User: The target is a bacterial ribosomal subunit interface protein: MQMQINSDRNIGIDEARQAVITDSVESALGRFSEGITLLEVHLSDQNSDKKGGHDDIRCLLEARLEGHQPIAVAHRAADVDLAVEGATVRLIKLIKHSRERLREQQSQRTDPDPSAPEPEDES

The starting nanobody, numbered sequentially along its chain: EVQLVESGGGLVQPGGSLTLSCAASGFIFSYYQMAWYRQAPGKKRELVAFINIGGRTIYMDSVKGRFTISRDNAKNSVYLQMNSLRAEDTAVYYCAASNFAKFASSWGQGTLVTVSS

The predicted pose of the binder on its target:
């Protein structure tokens, strides 16, 4: 699995922090990472566009699954670490659901709803 | 319940060495990632060193080559060997644990390291 970490200009993440994020996400995914070819981590500060808002960090994870449609999850938190952690937990749940549906149905495709990102259903 | 107890802090001269220990209980230690954080007065808590369940280590740049994190799963303990200490290393050091499926961190009470002549 390859991982790319992208962040807004005002979120400074040095190489050590990127390495810990990468290792932590890979470790949390465990064997679920074997089906992922690319994981994109997008970090944004929700205050960069507005004055006087909360210091909210959003983590968007986009996972390219071999042979399947991409999966995306998002989580907002007070800082980078919490945002990444929350998004990773959501990604794990979504991968587990996707794999179990594939094994049970073997060929059925499920189109995701085009609405705004919400917590994905878990079993 | 996860419980973490740090020890080994103290006063040390610049260039000196110190070993911090963290004893863990209340969980299956080998399933947890471990880290050392520190917080100096007027600064936010920062990551110092990290070790995953497989023993892979990551360090902040300012401590690379001076600090070594290690773990002993048989003793439910994580250690931080600190060498070539500098005044900037003065801080309260915290041990932290988190597991794979949840990034719920538990923190110890901290141990004070003071580096001064």
């Amino acid at each position: 699995m390859q991982m790319q970490i992208n962040s807004d200009r005002n979120i400074g993440i040095d190489e050590a922090r990127q390495a810990v994020i990468t290792d932590s996400v890979e470790s949390a995914l465990g064997r679920f990472s074997e089906g992922i070819t690319l994981l994109e981590v997008h970090l944004s500060d929700q205050n960069s566009d507005k004055k006087g808002g909360h210091d909210d960090i959003r983590c968007l994870l986009e996972a390219r699954l071999e042979g399947h449609q991409p999966i995306a999850v998002a989580h907002r938190a007070a800082d980078v670490d919490l945002a990444v952690e929350g998004a990773t937990v959501r990604l794990i749940k979504l991968i587990k659901h996707s794999r179990e549906r594939l094994r049970e149905q073997q060929s059925q495709r499920t189109d995701p709803d085009p609405s705004a990102p919400e917590p994905e259903d878990e079993s | 319940e996860v419980q973490l107890v740090e020890s080994g802090g103290g006063l040390v001269q610049p260039g000196g060495s110190l070993t911090l220990s963290c004893a863990a209980s209340g969980f299956i230690f080998s399933y947890y990632q471990m880290a050392w954080y520190r917080q100096a007065p007027g600064k936010k808590r920062e990551l110092v060193a990290f070790i995953n369940i497989g023993g892979r280590t990551i360090y902040m740049d300012s401590v690379k080559g001076r600090f070594t994190i290690s773990r002993d799963n048989a003793k439910n303990s994580v250690y931080l060997q600190m060498n070539s200490l500098r005044a900037e290393d003065t801080a309260v050091y915290y041990c932290a644990a988190s597991n794979f499926a949840k990034f719920a961190s538990s923190w110890g009470q901290g141990t004070l390291v003071t580096v001064s002549s």

Structures and binding effects here are model predictions, so experiments might show otherwise.

In the first trial, is F50M+I58L a predicted downgrade from the start?

Reply: Yes, a downgrade. In the binder's CDR2, Phe50 rests against target Val20 and Asp23, and Ile58 against target Ala19 and Val20. The variant has no reliable placement. Both replacements are hydrophobic, so shape may matter here. The start stays.

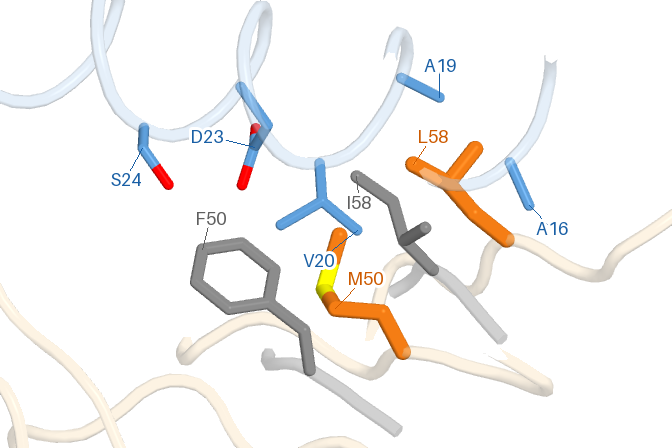
F50M+I58L near target Ala19, Val20 and Asp23, with old side chains gray, new ones orange and target residues blue. The close-ups each come from a single predicted structure, whose polar contacts are dashed; the text goes by what most predictions agree on, which may be fewer bonds.

User: Would A101L tighten or loosen the modelled grip?

Reply: Tighten it, greatly. Ala101 in CDR3 has no lasting contact. The pose shifts, and leucine meets target Val20, Ile21, Ser24, Asp81, Val84 and Glu85, with a backbone hydrogen bond to Glu85. Binder Lys102 gains a salt bridge to target Asp79. Covering hydrophobic helix surface probably helps. This becomes the best design so far.

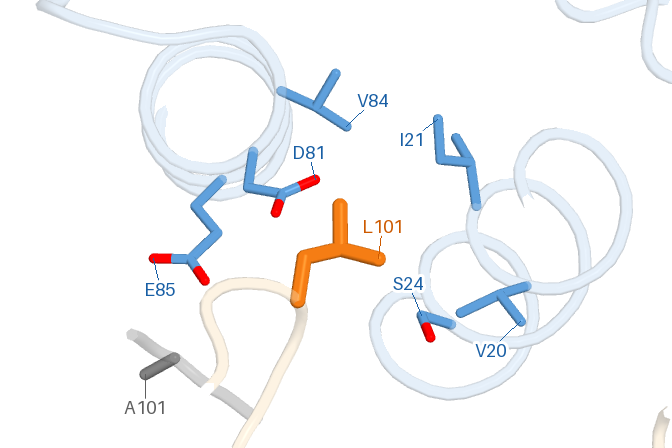
A101L among target Val20, Ile21, Val84 and Glu85.

User: Up, down or flat: where does L101G+K102R send predicted binding?

Reply: Down. Glycine gives up leucine's broad contact and only grazes target Glu85 and Val89. Arginine keeps lysine's charge but loses its salt bridge to target Asp79. Either loss could be responsible, and neither swap is kept.

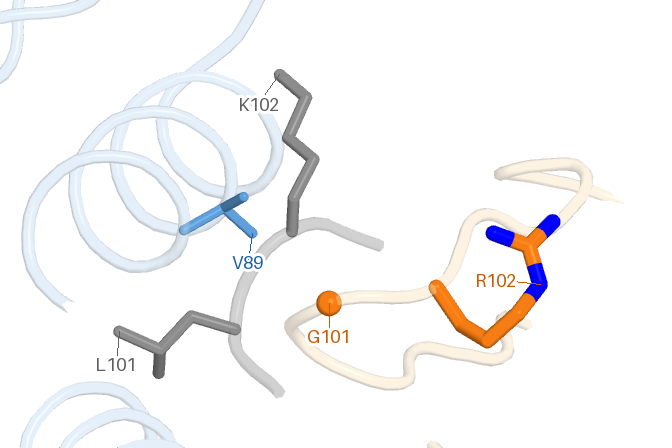
L101G+K102R beside target Val89.

User: Does A104S strengthen the computed hold?

Reply: No, it gets weaker, so the swap is dropped. Neither residue at this CDR3 position touches the target steadily, suggesting an indirect effect. Binder Leu101 loses target Val20, Ile21 and Ser24, although binder Phe103 gains target Glu85 and Gly86.

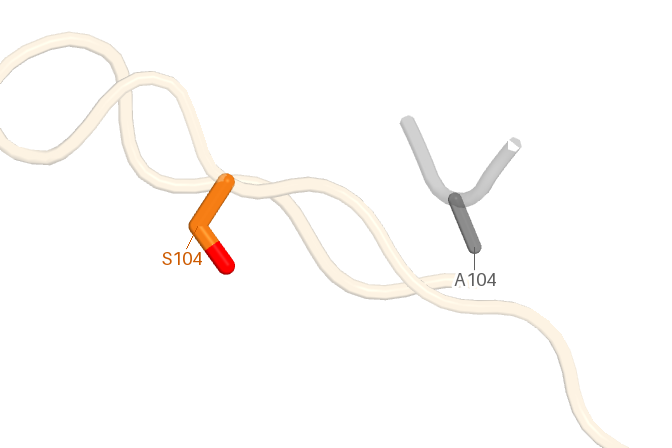
A104S, with no target residue close enough to draw.

User: Is the target expected to be bound less tightly after I58E+L101Q?

Reply: Yes, far less tightly, and no dependable pose emerges. Binder Ile58 and Leu101 both cover hydrophobic surface around target Val20. A charge and a polar amide plausibly suit that patch poorly, though their effects can't be separated.

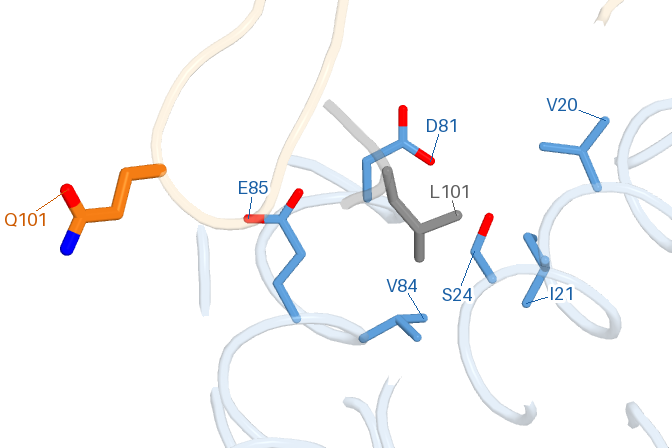
L101Q on the earlier pose, near target Val20, Ile21 and Val84.

User: Does F50Y+Y59N give the target a stronger predicted partner than the best design so far?

Reply: No, a weaker one. Binder Tyr50 keeps phenylalanine's contact with target Val20, reaches Ser24 and hydrogen-bonds to Asp23. Binder position 59 only brushes target Ala16 either way. However, the pose shifts: binder Gln33 loses its hydrogen bond to target Ser24, and binder Leu47 and Leu101 each lose some packing. Those losses may outweigh the gains.

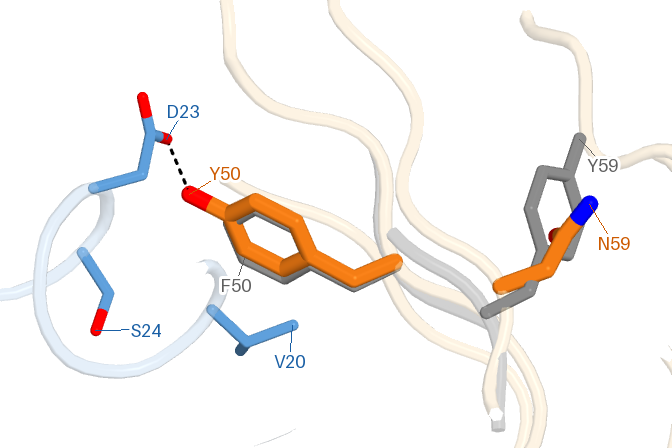
F50Y+Y59N with target Val20, Asp23 and Ser24.

User: Should Q33D+S105T count as a downgrade in the predictions?

Reply: Yes, a large one. Gln33 in CDR1 hydrogen-bonds to target Ser24, whereas aspartate puts a negative charge beside target Asp23, probably repelling it. Binder position 105 has no stable contact before or after. The salt bridge from binder Lys102 to target Asp79 also disappears.

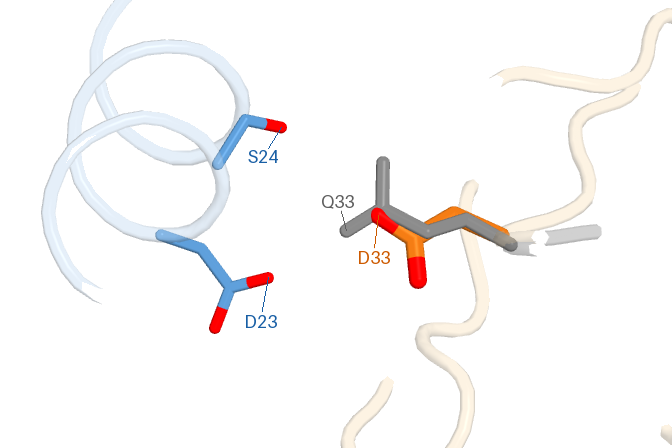
Q33D near target Asp23 and Ser24.

User: Would N52Y tighten or loosen the predicted grip?

Reply: Loosen it, sharply. Asn52 in CDR2 hydrogen-bonds to target Asp23, and with tyrosine the binder can't be placed with confidence. The ring may be too bulky for a site that suits a short amide.

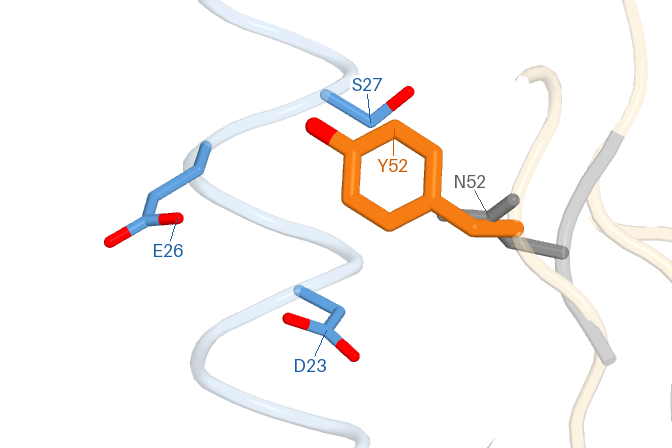
N52Y near target Asp23, Glu26 and Ser27.

User: Does computed binding go up, down or stay flat with F50L+L101Y?

Reply: Down, a long way. Binder Phe50 and Leu101 both lie against target Val20, and the variant finds no convincing pose. Shrinking one while enlarging the other may spoil the fit, but neither can be singled out.

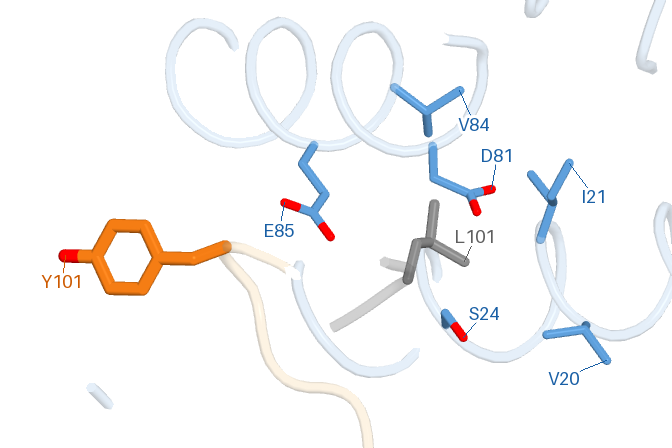
L101Y on the earlier pose, near target Val20, Ile21 and Val84.

User: Does F100Y+F103G strengthen the modelled hold?

Reply: Yes, it strengthens it. In CDR3, Tyr100 retains phenylalanine's packing against target Ser24, Val25, Glu85 and Thr88, trades Ala28 for Val84, and loses a backbone hydrogen bond to Ser24. Binder Phe103 has no steady contact, while glycine skims target Glu85 and Val89.

Binder Tyr37 and Ser105 gain hydrogen bonds to target Asp81 and Glu85 respectively, while binder Leu101 leaves target Val20, Ile21 and Ser24. The loop seems to settle differently, and either swap could drive that. Both join A101L in the best design so far.

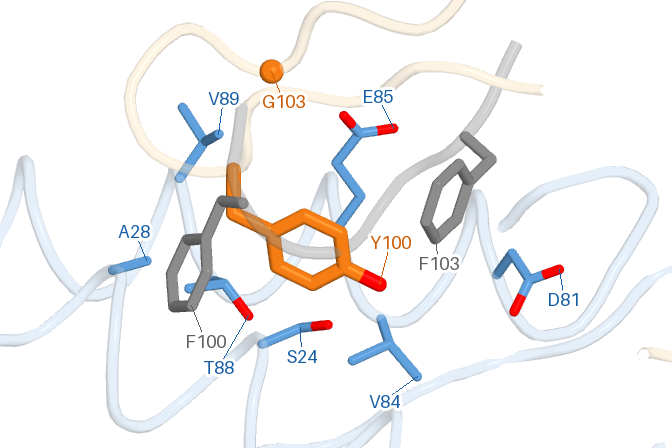
F100Y+F103G with target Ser24, Val84, Glu85 and Thr88.

User: Will the target be held less tightly after N52R, as modelled?

Reply: Yes, much less tightly, with no trustworthy pose. Arginine might seem a natural partner for target Asp23, but it replaces an asparagine already hydrogen-bonded there. Since tyrosine also fares badly, size and geometry likely count for more than charge.

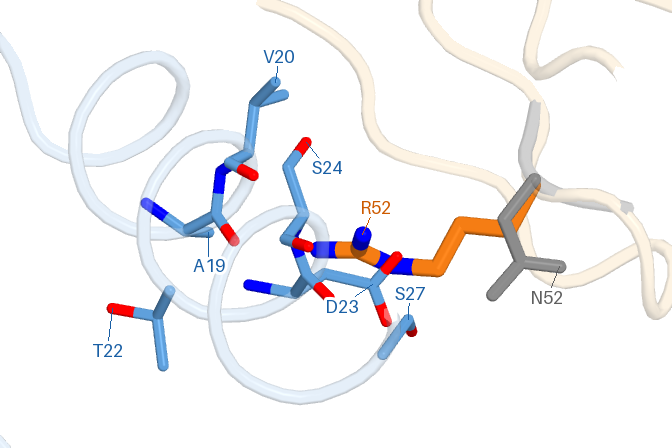
N52R on the earlier pose, near target Val20, Asp23 and Ser27.

User: Does I58F+Y100F make a stronger predicted partner?

Reply: No, a far weaker one, whose placement is uncertain. Binder Ile58 fits against target Ala16, Ala19 and Val20, where a ring may crowd the helix. Binder Tyr100, beside target Val84 and Glu85, loses its hydroxyl too, so the cause is unresolved.

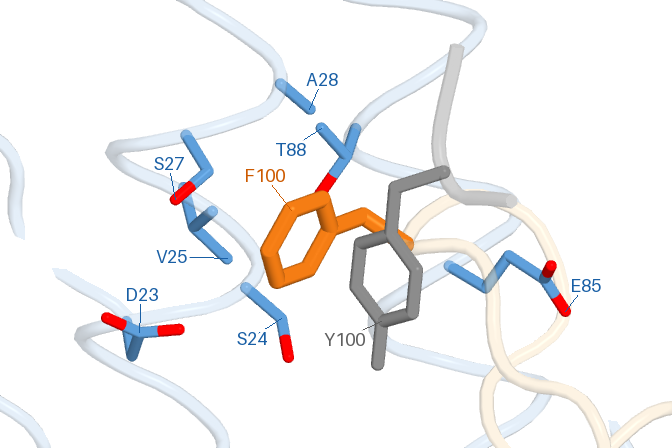
Y100F on the earlier pose, near target Ser24, Glu85 and Thr88.

User: Is F50V+I58Y a computed downgrade from the best design so far?

Reply: Yes, a severe one, without a reliable pose. Binder Phe50 and Ile58 together cover target Ala16, Ala19, Val20 and Asp23. Valine may leave a gap, and tyrosine may need too much room.

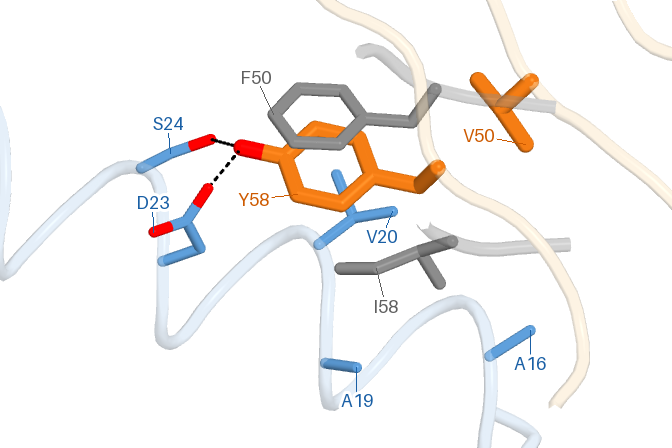
F50V+I58Y with target Ala16, Ala19, Val20 and Asp23.

User: Would L101A+A104S tighten or loosen the expected grip?

Reply: Tighten it, and both swaps carry forward. By now binder Leu101 only grazes target Ala28, Val89 and Ile92, whereas alanine sits against Ala28. Binder position 104 keeps its backbone hydrogen bond to target Glu85, and binder Gln33 adds packing against target Ser24. Earlier, leucine helps and A104S alone hurts, so their value probably depends on the surrounding loop.

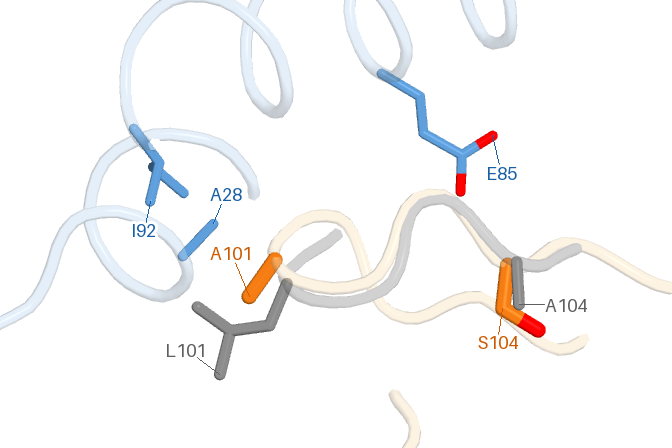
L101A+A104S with target Ala28, Glu85 and Ile92.

User: Up, down or flat: how does Y59I+Y100Q affect predicted binding?

Reply: Down, steeply. Binder Tyr100 now also hydrogen-bonds to the backbone of target Asp81. Glutamine loses that bond and the contacts with target Val25, Val84 and Thr88, keeping Ser24 and Glu85. Binder position 59 still hardly reaches target Ala16, so losing the ring at 100 is the likelier cause.

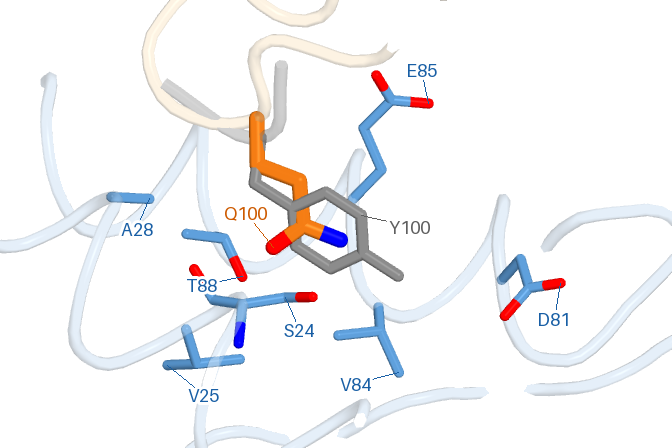
Y100Q among target Val25, Asp81, Val84 and Thr88.

User: Does Q33R+Y100F strengthen the computed hold?

Reply: No, it gets much weaker. Binder Arg33 loses glutamine's hydrogen bond to target Ser24. Binder Phe100 lacks the bond to target Asp81 and packs only against Ala28 and Thr88. The salt bridge from binder Arg45 to target Asp79 also goes. Both swaps may contribute.

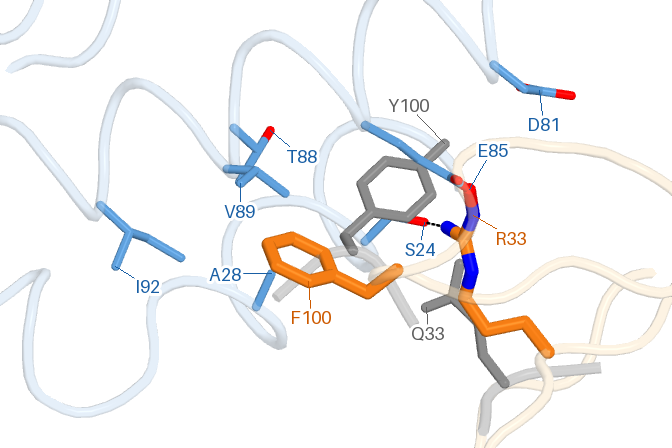
Q33R+Y100F with target Ser24, Ala28, Asp81 and Thr88.

User: Which design ranks best overall?

Reply: The start with F100Y+F103G+A104S, position 101 having returned to alanine: EVQLVESGGGLVQPGGSLTLSCAASGFIFSYYQMAWYRQAPGKKRELVAFINIGGRTIYMDSVKGRFTISRDNAKNSVYLQMNSLRAEDTAVYYCAASNYAKGSSSWGQGTLVTVSS

It is predicted to bind far better than the start, with a confidently modelled interface.

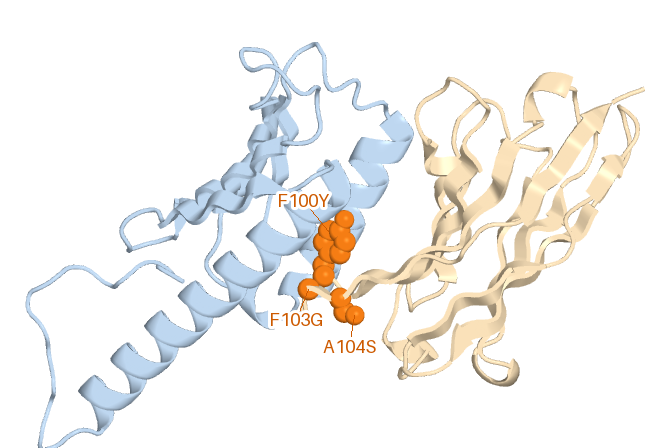
The whole complex, target pale blue and binder pale orange, with side chains that differ from the start as orange spheres.

User: What does this target want from a binder?

Reply: The predictions favor closely fitted hydrophobic side chains on its helices, with polar partners for the acidic residues nearby. Binder Leu47, Phe50 and Ile58 cover the patch around target Val20. Binder Asn52 and Arg56 engage target Asp23, and binder Gln33 offers a neutral amide to target Ser24.

In CDR3, they favor Tyr100 spanning target Val25, Val84 and Thr88, accompanied by small residues at 101, 103 and 104. Binder Ser105 and the Ser104 backbone bond to target Glu85, while framework Tyr37 and Arg45 meet target Asp81 and Asp79.

They disfavor bulky replacements for binder Asn52. Judging only from paired swaps, they also disfavor charge at binder position 33, reshaping 50 or 58, and giving up Tyr100 once the loop has settled around it.